# Fitting a nanobody to the loop and helices of FliT

This site on the flagellar protein FliT from Comamonadaceae posed a mixed chemical problem. Its helices carried aromatic and aliphatic side chains that would favor burial, while an adjoining loop carried charges and backbone groups that would need water or polar partners. All structures and binding outcomes here were predicted by a model, and none was measured.

Target: MPEADLVAIAAHLHVLLRRNAGRVTDTEWMAVNVEYAQAIIAFARQHAERNPAADLLEWAGKLEQAWLDHLNREQRVPLVQRASDMLRQRVEAKKYIGSLR

Starting nanobody: QVQLQESGGGLVQAGGSLKLSCTASGLTFSIYSMGWFRQIARKKREFVASISAKGGRTNYLDSVKGRFIISRDDAKNTLYLQMNSLKPEDTAVYYCAADLFPDIEFSEGDDNYWGQGTQVTVSS

A model of the two together, with the target as the first chain:
Amino acid sequence: MPEADLVAIAAHLHVLLRRNAGRVTDTEWMAVNVEYAQAIIAFARQHAERNPAADLLEWAGKLEQAWLDHLNREQRVPLVQRASDMLRQRVEAKKYIGSLR
Amino acid sequence: QVQLQESGGGLVQAGGSLKLSCTASGLTFSIYSMGWFRQIARKKREFVASISAKGGRTNYLDSVKGRFIISRDDAKNTLYLQMNSLKPEDTAVYYCAADLFPDIEFSEGDDNYWGQGTQVTVSS
């Protein structure tokens, strides 16, 4: 069962993405699948760079932090490090695709 | 880097079958909705089929329903299109596409990835 914090934050980000980017996301999936959540966070940040929306960056950050807290609580191991590595790896992959390196 | 690579195209007689494959790398395949598009001559790309990331919900262009079957194997990072009862009008370059957002028509932007295309030619 997804945590209430994750569901609430995901629902808020869902609304912002619909409003600001015209994209329909899966709110429950953002709360239960970290790979999906990471991809949506990355999209939101990239969209906000092109189209400033004050709330979008804030709530993408809230979802990221909520996921890090959740993973740390679930495994009681350096989950923060593993989640940071997963997120960093995706950012670097996008850099190879989207820029001259 | 993200790469979608189609294969399985070729020349086939009308009434025949082909199976297209699209192998993905550089992305988490299981979270992407996947689709096939085709482009005939100088026309806009035409939606052919899609399959969602969750639950495998499929959608098809009306003219291919019952003849084409889309499927995915997340363990192999591969999307498939089984094309049966092929007609000359199915002749086109077929493109694989990946989209984070679940809808029938893939949107444009950084979340959309496209393959290079594979030629399918159906002779009469």

Numbering is sequential along each chain, with no antibody scheme applied. Each mutant was compared with its parent, the best design up to that point. Target residues are marked FliT; all others are the binder's.

## D110E+Y113R

Neither D110 nor Y113, both in CDR3, touched the target steadily. Scoring D110E+Y113R suggested poorer binding. E110 only grazed FliT R50 and R113 found no partner, leaving the decline unexplained.

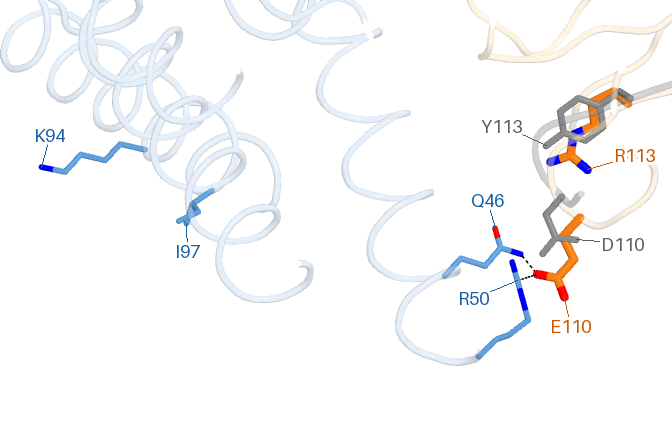
D110E+Y113R near FliT Q46, R50, K94 and I97, with old side chains gray, new ones orange and target residues blue. The close-ups each come from a single predicted structure, whose polar contacts are dashed; the text goes by what most predictions agree on, which may be fewer bonds.

## K54F+L100F

In CDR2, K54 formed a salt bridge with FliT D26 and lay against FliT W29; in CDR3, L100 touched FliT A39. Applied to this binder, K54F+L100F was predicted to be severely detrimental. The model could not place the mutant reliably. Phenylalanine could not replace the lysine's charge, and a ring at 100 may have been too bulky.

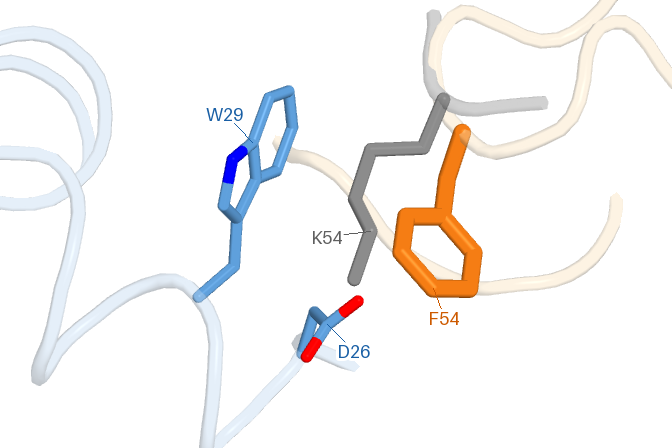
K54F laid onto the parent's pose, with FliT D26 and W29.

## L100P+D111E

L100 rested on FliT A39, while CDR3's D111 paired with FliT R23 and lay against FliT F43. The L100P+D111E change was predicted to hurt binding. P100 met FliT A39 and I40, and its backbone hydrogen-bonded to FliT Y36. E111 reached FliT F43 and Q46 but left the arginine to D99, suggesting that the longer acid fitted less well.

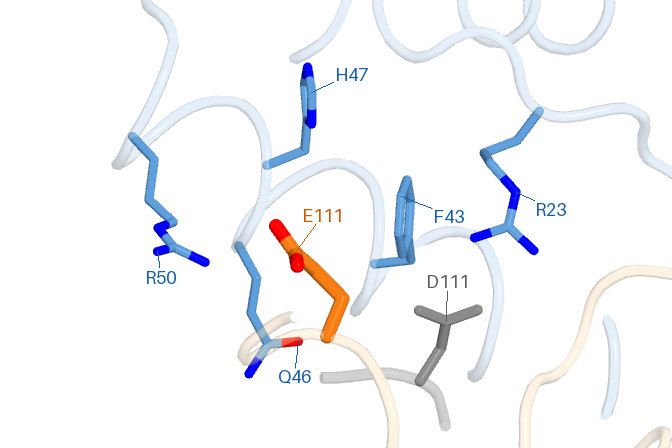
D111E with FliT R23, F43, Q46, H47 and R50.

## D110S+D111R

These changes replaced the unengaged D110 and the salt-bridging D111. The mutant's affinity probably sank far below the parent's. No dependable complex emerged; turning an acidic partner of FliT R23 into another arginine plausibly replaced attraction with repulsion.

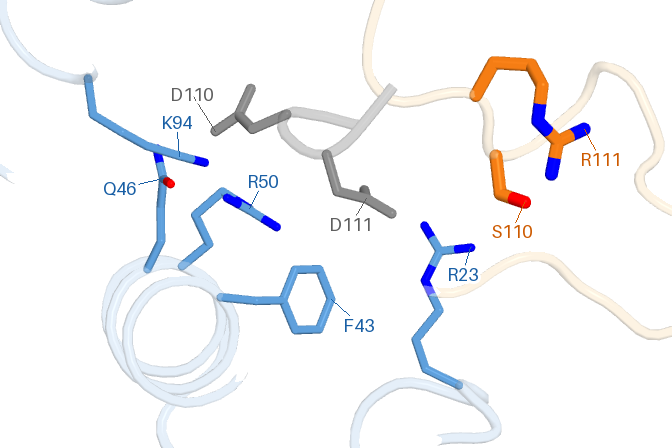
D110S+D111R laid onto the parent's pose, near FliT R23, F43 and R50.

## L100P+D110N

L100 touched FliT A39, and D110 had no steady partner. Scoring L100P+D110N suggested much poorer binding. The pose shifted: P100 met FliT I40 and made a backbone hydrogen bond to FliT Y36, N110 brushed FliT Q46 and R50, and D99 paired with FliT R23. Proline's constrained backbone may have reshaped CDR3 unfavorably.

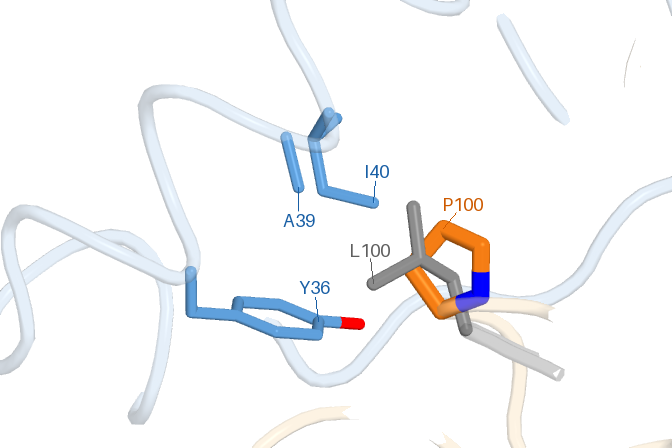
L100P with FliT Y36, A39 and I40.

## F101H+Y113R

CDR3's F101 nestled among FliT R23, T25, I40 and F43, whereas Y113 was unengaged. F101H+Y113R was predicted to be strongly detrimental to binding. H101 touched only FliT V24, R113 remained free, and D99 displaced D111 as the partner of FliT R23. The smaller, more polar ring probably suited the hydrophobic patch poorly.

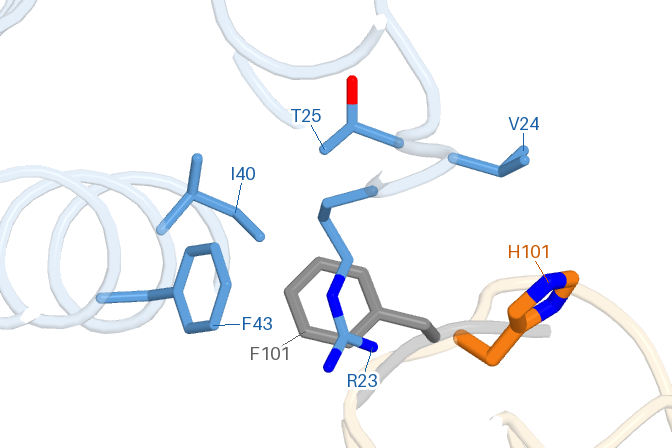
F101H with FliT R23, V24, T25, I40 and F43.

## L100P+D110P

Prolines replaced L100, which lay on FliT A39, and the unpartnered D110. This change hurt predicted binding badly. P100 scarcely reached FliT A39, P110 made no steady contact, and FliT R23 again passed from D111 to D99. Every mutant with P100 had declined, implicating that proline without isolating it.

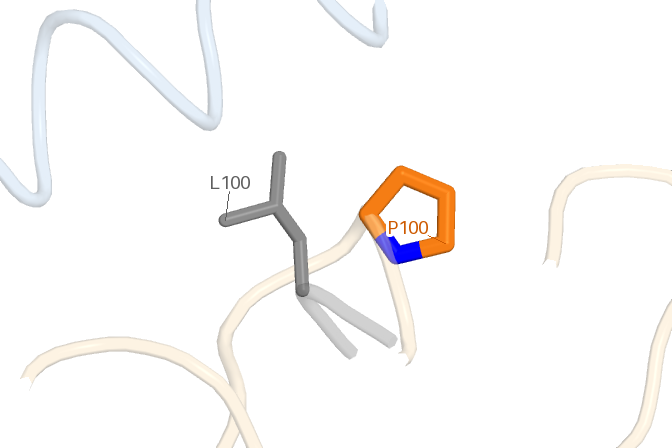
L100P, with the old binder laid onto the new pose and no target residue close enough to draw.

## I31V+G109R

CDR1's I31 sat against FliT W29, E35 and Y36; CDR3's G109 had no steady contact. The mutant's affinity probably rose above the parent's, and it became the new parent. V31 kept the same neighbors with a smaller side chain, while R109 approached the like charge of FliT R23. These contacts did not explain the gain.

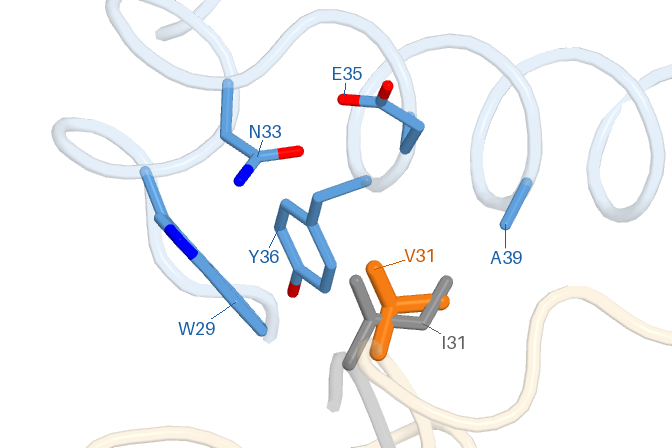
I31V with FliT W29, N33, E35, Y36 and A39.

## F101Y+D111E

F101 occupied the patch around FliT I40 and F43, and D111 paired with FliT R23. Scoring F101Y+D111E suggested far poorer binding. Y101 left that patch for FliT R23 and V24, hydrogen-bonding to the FliT G22 backbone. E111 kept FliT F43 but ceded the salt bridge to D99. Tyrosine's hydroxyl may have drawn the ring toward a polar partner at the expense of burial.

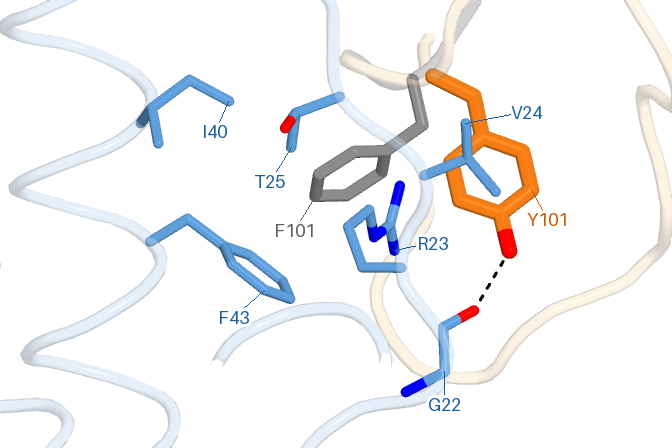
F101Y with FliT G22, R23, V24, T25, I40 and F43.

## F101Q+P102V

F101 touched FliT R23, T25, I40 and F43, while neighboring P102 made no steady contact. F101Q+P102V was predicted to be beneficial and was carried forward. Q101 only skimmed FliT R23 and V24, but V102 lay along FliT V24, T25 and D26, hydrogen-bonding to FliT V24 backbone to backbone.

Valine supplies the amide hydrogen that proline lacks, which may have outweighed losing the ring. Meanwhile L100 moved from FliT Y36 to F43, D99 paired with FliT R23, and R109 bonded to the FliT G22 backbone.

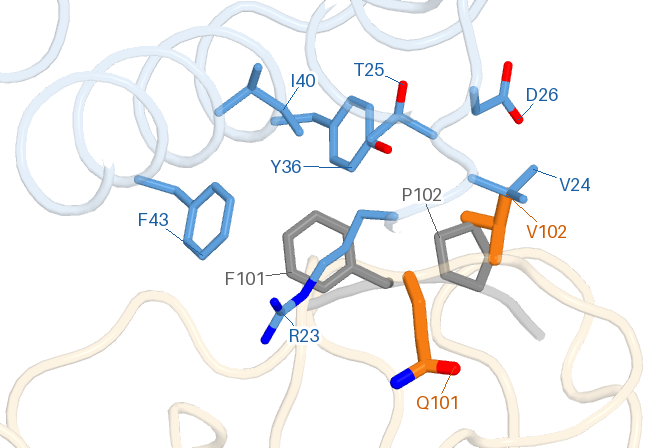
F101Q+P102V with FliT R23, V24, T25, D26, Y36, I40 and F43.

## V31P+Y32M+D99Y+Q101R

V31 sat on FliT W29, E35 and Y36, and Y32 grazed FliT A39. D99 paired with FliT R23, which Q101 brushed. Together, the changes were predicted to hurt binding greatly. The binder's placement became uncertain, perhaps because an acid was removed and a positive charge added beside that arginine.

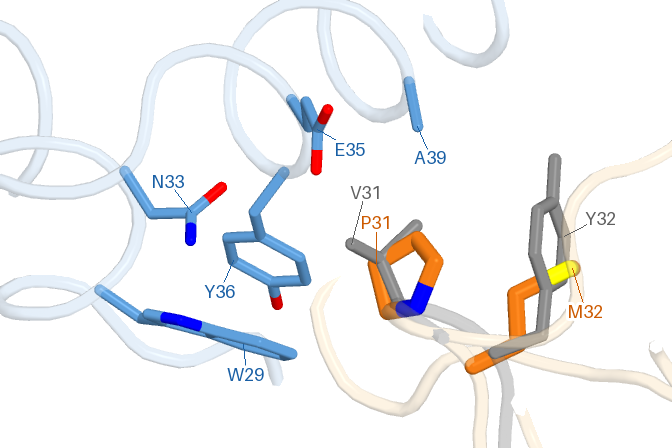
V31P+Y32M laid onto the parent's pose, near FliT W29, E35, Y36 and A39.

## Q101F+D110P

Q101 lightly touched FliT R23 and V24, and D110 was unengaged. The mutant's affinity probably fell below the parent's. F101 regained the hydrophobic patch, D103 bonded to FliT R23 and V24, and P110 stayed free. However, L100 traded FliT F43 for Y36, R109 released FliT G22, and D111 lost a salt bridge to FliT R50. Those losses may have offset the gains.

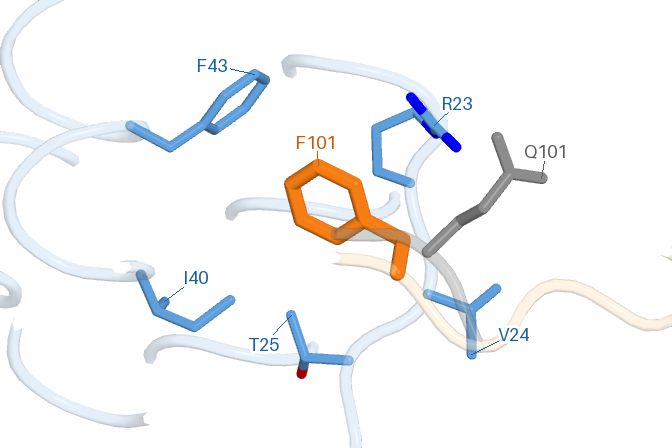
Q101F with FliT R23, V24, T25, I40 and F43.

## V31W+L100M+D103I+N112W

V31 and L100 lay against the target's helices, D103 touched FliT V24, and N112 hydrogen-bonded to FliT R23. Scoring this combination suggested much poorer binding. No trustworthy pose remained. Tryptophan may have overfilled a space that had accommodated valine and isoleucine, though any of the changes could have contributed.

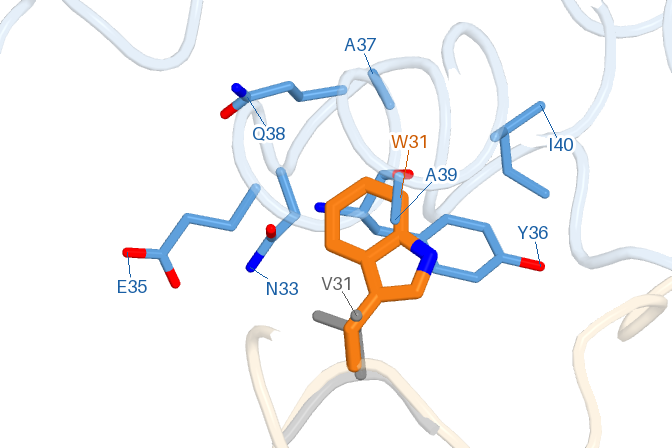
V31W laid onto the parent's pose, near FliT N33, E35, Y36 and A39.

## D110P+N112I

D110 had no steady partner, while N112 hydrogen-bonded to FliT R23. D110P+N112I was predicted to be roughly neutral, so the parent stayed. I112 just brushed FliT R23 and D111 lost its salt bridge there, but the P110 backbone bonded to that arginine, perhaps compensating.

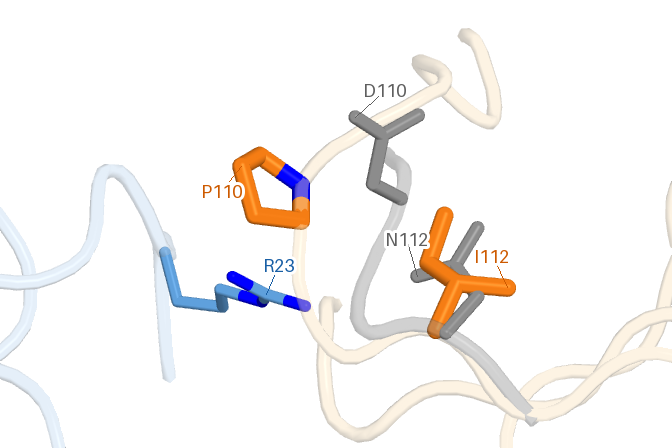
D110P+N112I with FliT R23.

## Q101F+I104E+D110P+N112I

Q101 skimmed FliT R23 and V24, N112 bonded to FliT R23, and I104 and D110 were unengaged. This change helped predicted binding, giving a new parent. F101 settled among FliT R23, V24, T25, I40 and F43, and D103 formed a salt bridge with FliT R23. E104, P110 and I112 made no steady contacts.

The interface gains and losses resembled those of Q101F+D110P, so adding I104E+N112I apparently mattered indirectly, perhaps through the loop's conformation or charge.

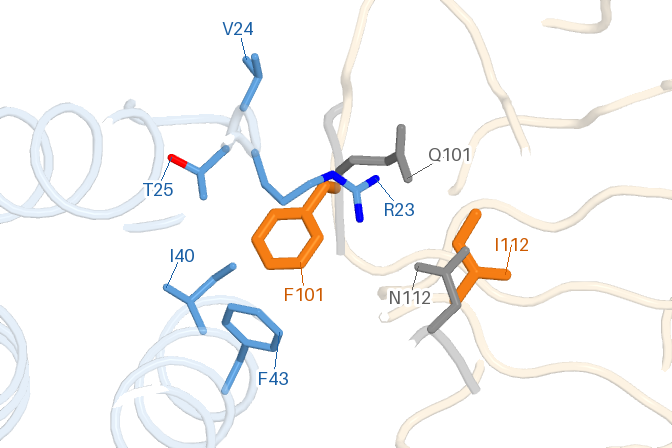
Q101F and N112I with FliT R23, V24, T25, I40 and F43.

## D99I+F101Y+R109D+D111S

D99 and D111 both paired with FliT R23, R109 lay against it, and F101 filled the adjacent patch. The mutant's affinity probably sank far below the parent's. The model found no convincing complex. Removing the established acids while adding a hydroxyl to the ring plausibly disrupted both charge pairing and burial.

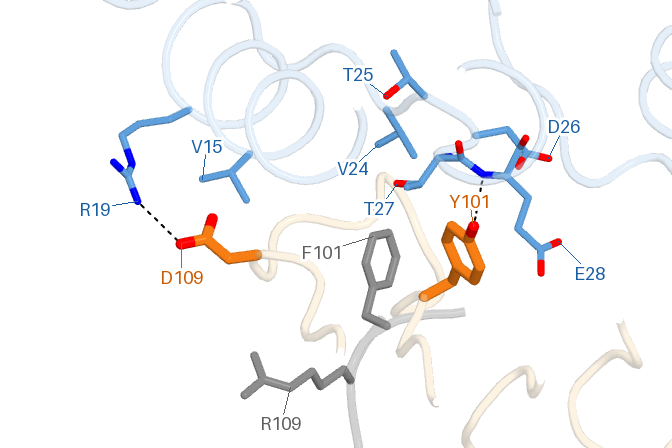
F101Y and R109D laid onto the parent's pose, near FliT R19, V24, T25 and D26.

## S33T+F106L

Neither S33 in CDR1 nor F106 in CDR3 touched the target steadily. Scoring S33T+F106L suggested poorer binding. Their replacements were equally unengaged, so any cause probably lay within the nanobody.

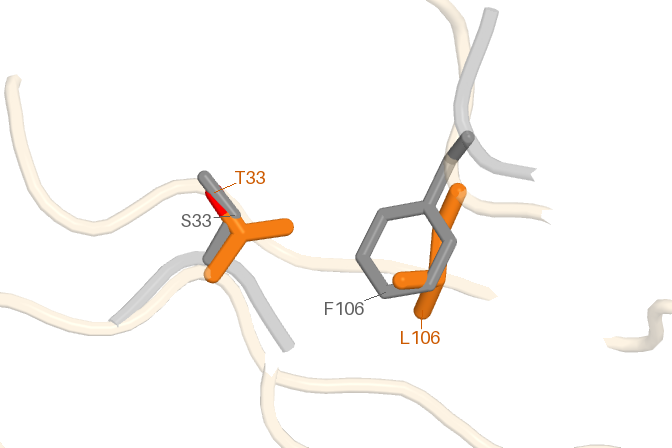
S33T+F106L, with no target residue close enough to draw.

## G56D+F106L

CDR2's G56, like F106, lacked a steady target partner. G56D+F106L was predicted to be highly detrimental. Neither new residue engaged FliT, and the contacts offered no explanation.

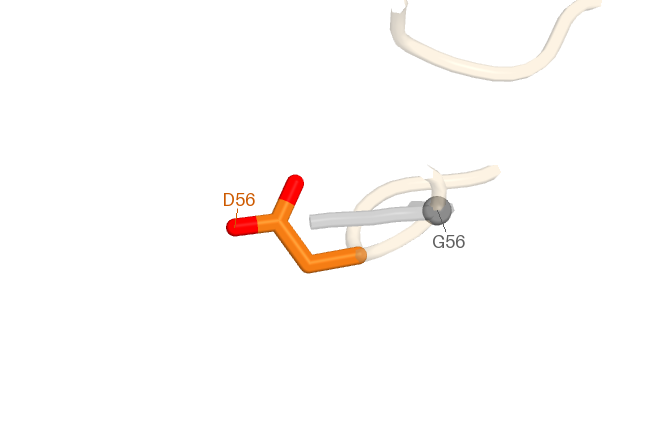
G56D, with no target residue close enough to draw.

## S33T+G56D

S33 and G56 both lacked steady target contacts. The S33T+G56D change was about neutral for predicted binding, and the parent was kept. T33 and D56 stayed unengaged, although D111 no longer packed against FliT R23. Tolerance of this pair pointed to F106L in the preceding declines; F106 may have supported CDR3 from within.

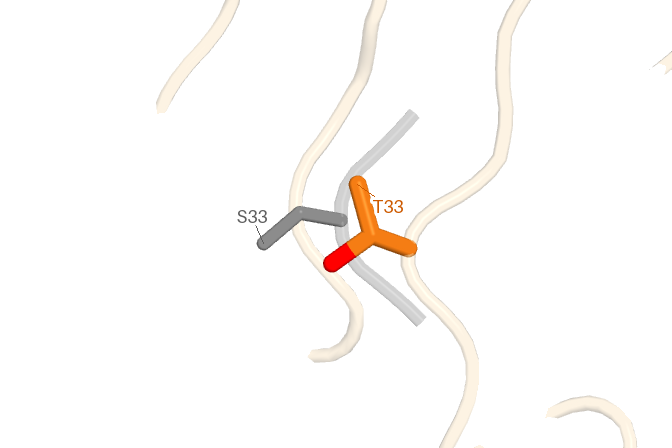
S33T, with no target residue close enough to draw.

## What this target wants

The best design carried I31V+P102V+I104E+G109R+D110P+N112I, with F101 restored. It was predicted to bind far better than the start, through a confidently modelled interface.

Final nanobody: QVQLQESGGGLVQAGGSLKLSCTASGLTFSVYSMGWFRQIARKKREFVASISAKGGRTNYLDSVKGRFIISRDDAKNTLYLQMNSLKPEDTAVYYCAADLFVDEEFSERPDIYWGQGTQVTVSS

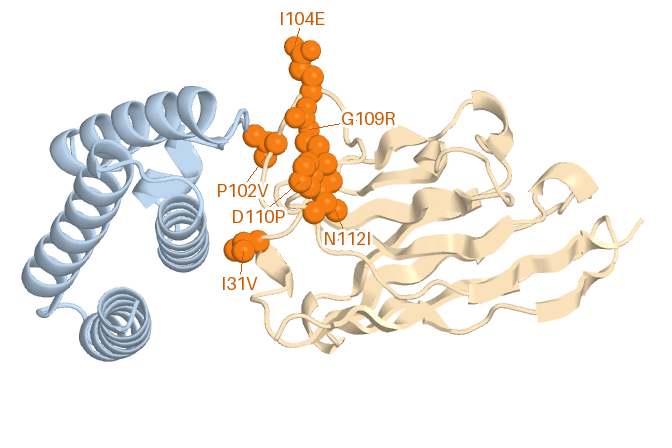
The final complex, with the target pale blue, the binder pale orange and side chains that differ from the start as orange spheres.

The predictions favored compact hydrophobic residues on the helices: V31 against FliT W29, E35 and Y36, and L100 against FliT Y36, A39 and I40. F101 joined the patch at FliT I40 and F43 to the target's loop, although glutamine served when accompanied by V102. Position 102 appeared to need a small hydrophobic residue whose backbone could bond to FliT V24.

Charge pairing completed the modelled interface, with aspartates at 99, 103 and 111 around FliT R23, and K54 meeting FliT D26 and E28 while resting on FliT W29.

The predictions disfavored mutants with proline at 100, histidine or tyrosine at 101, replacements for D111, large aromatics at 31, 54 or 100, or leucine at 106. Because every change was tested in company, these preferences remain inferences.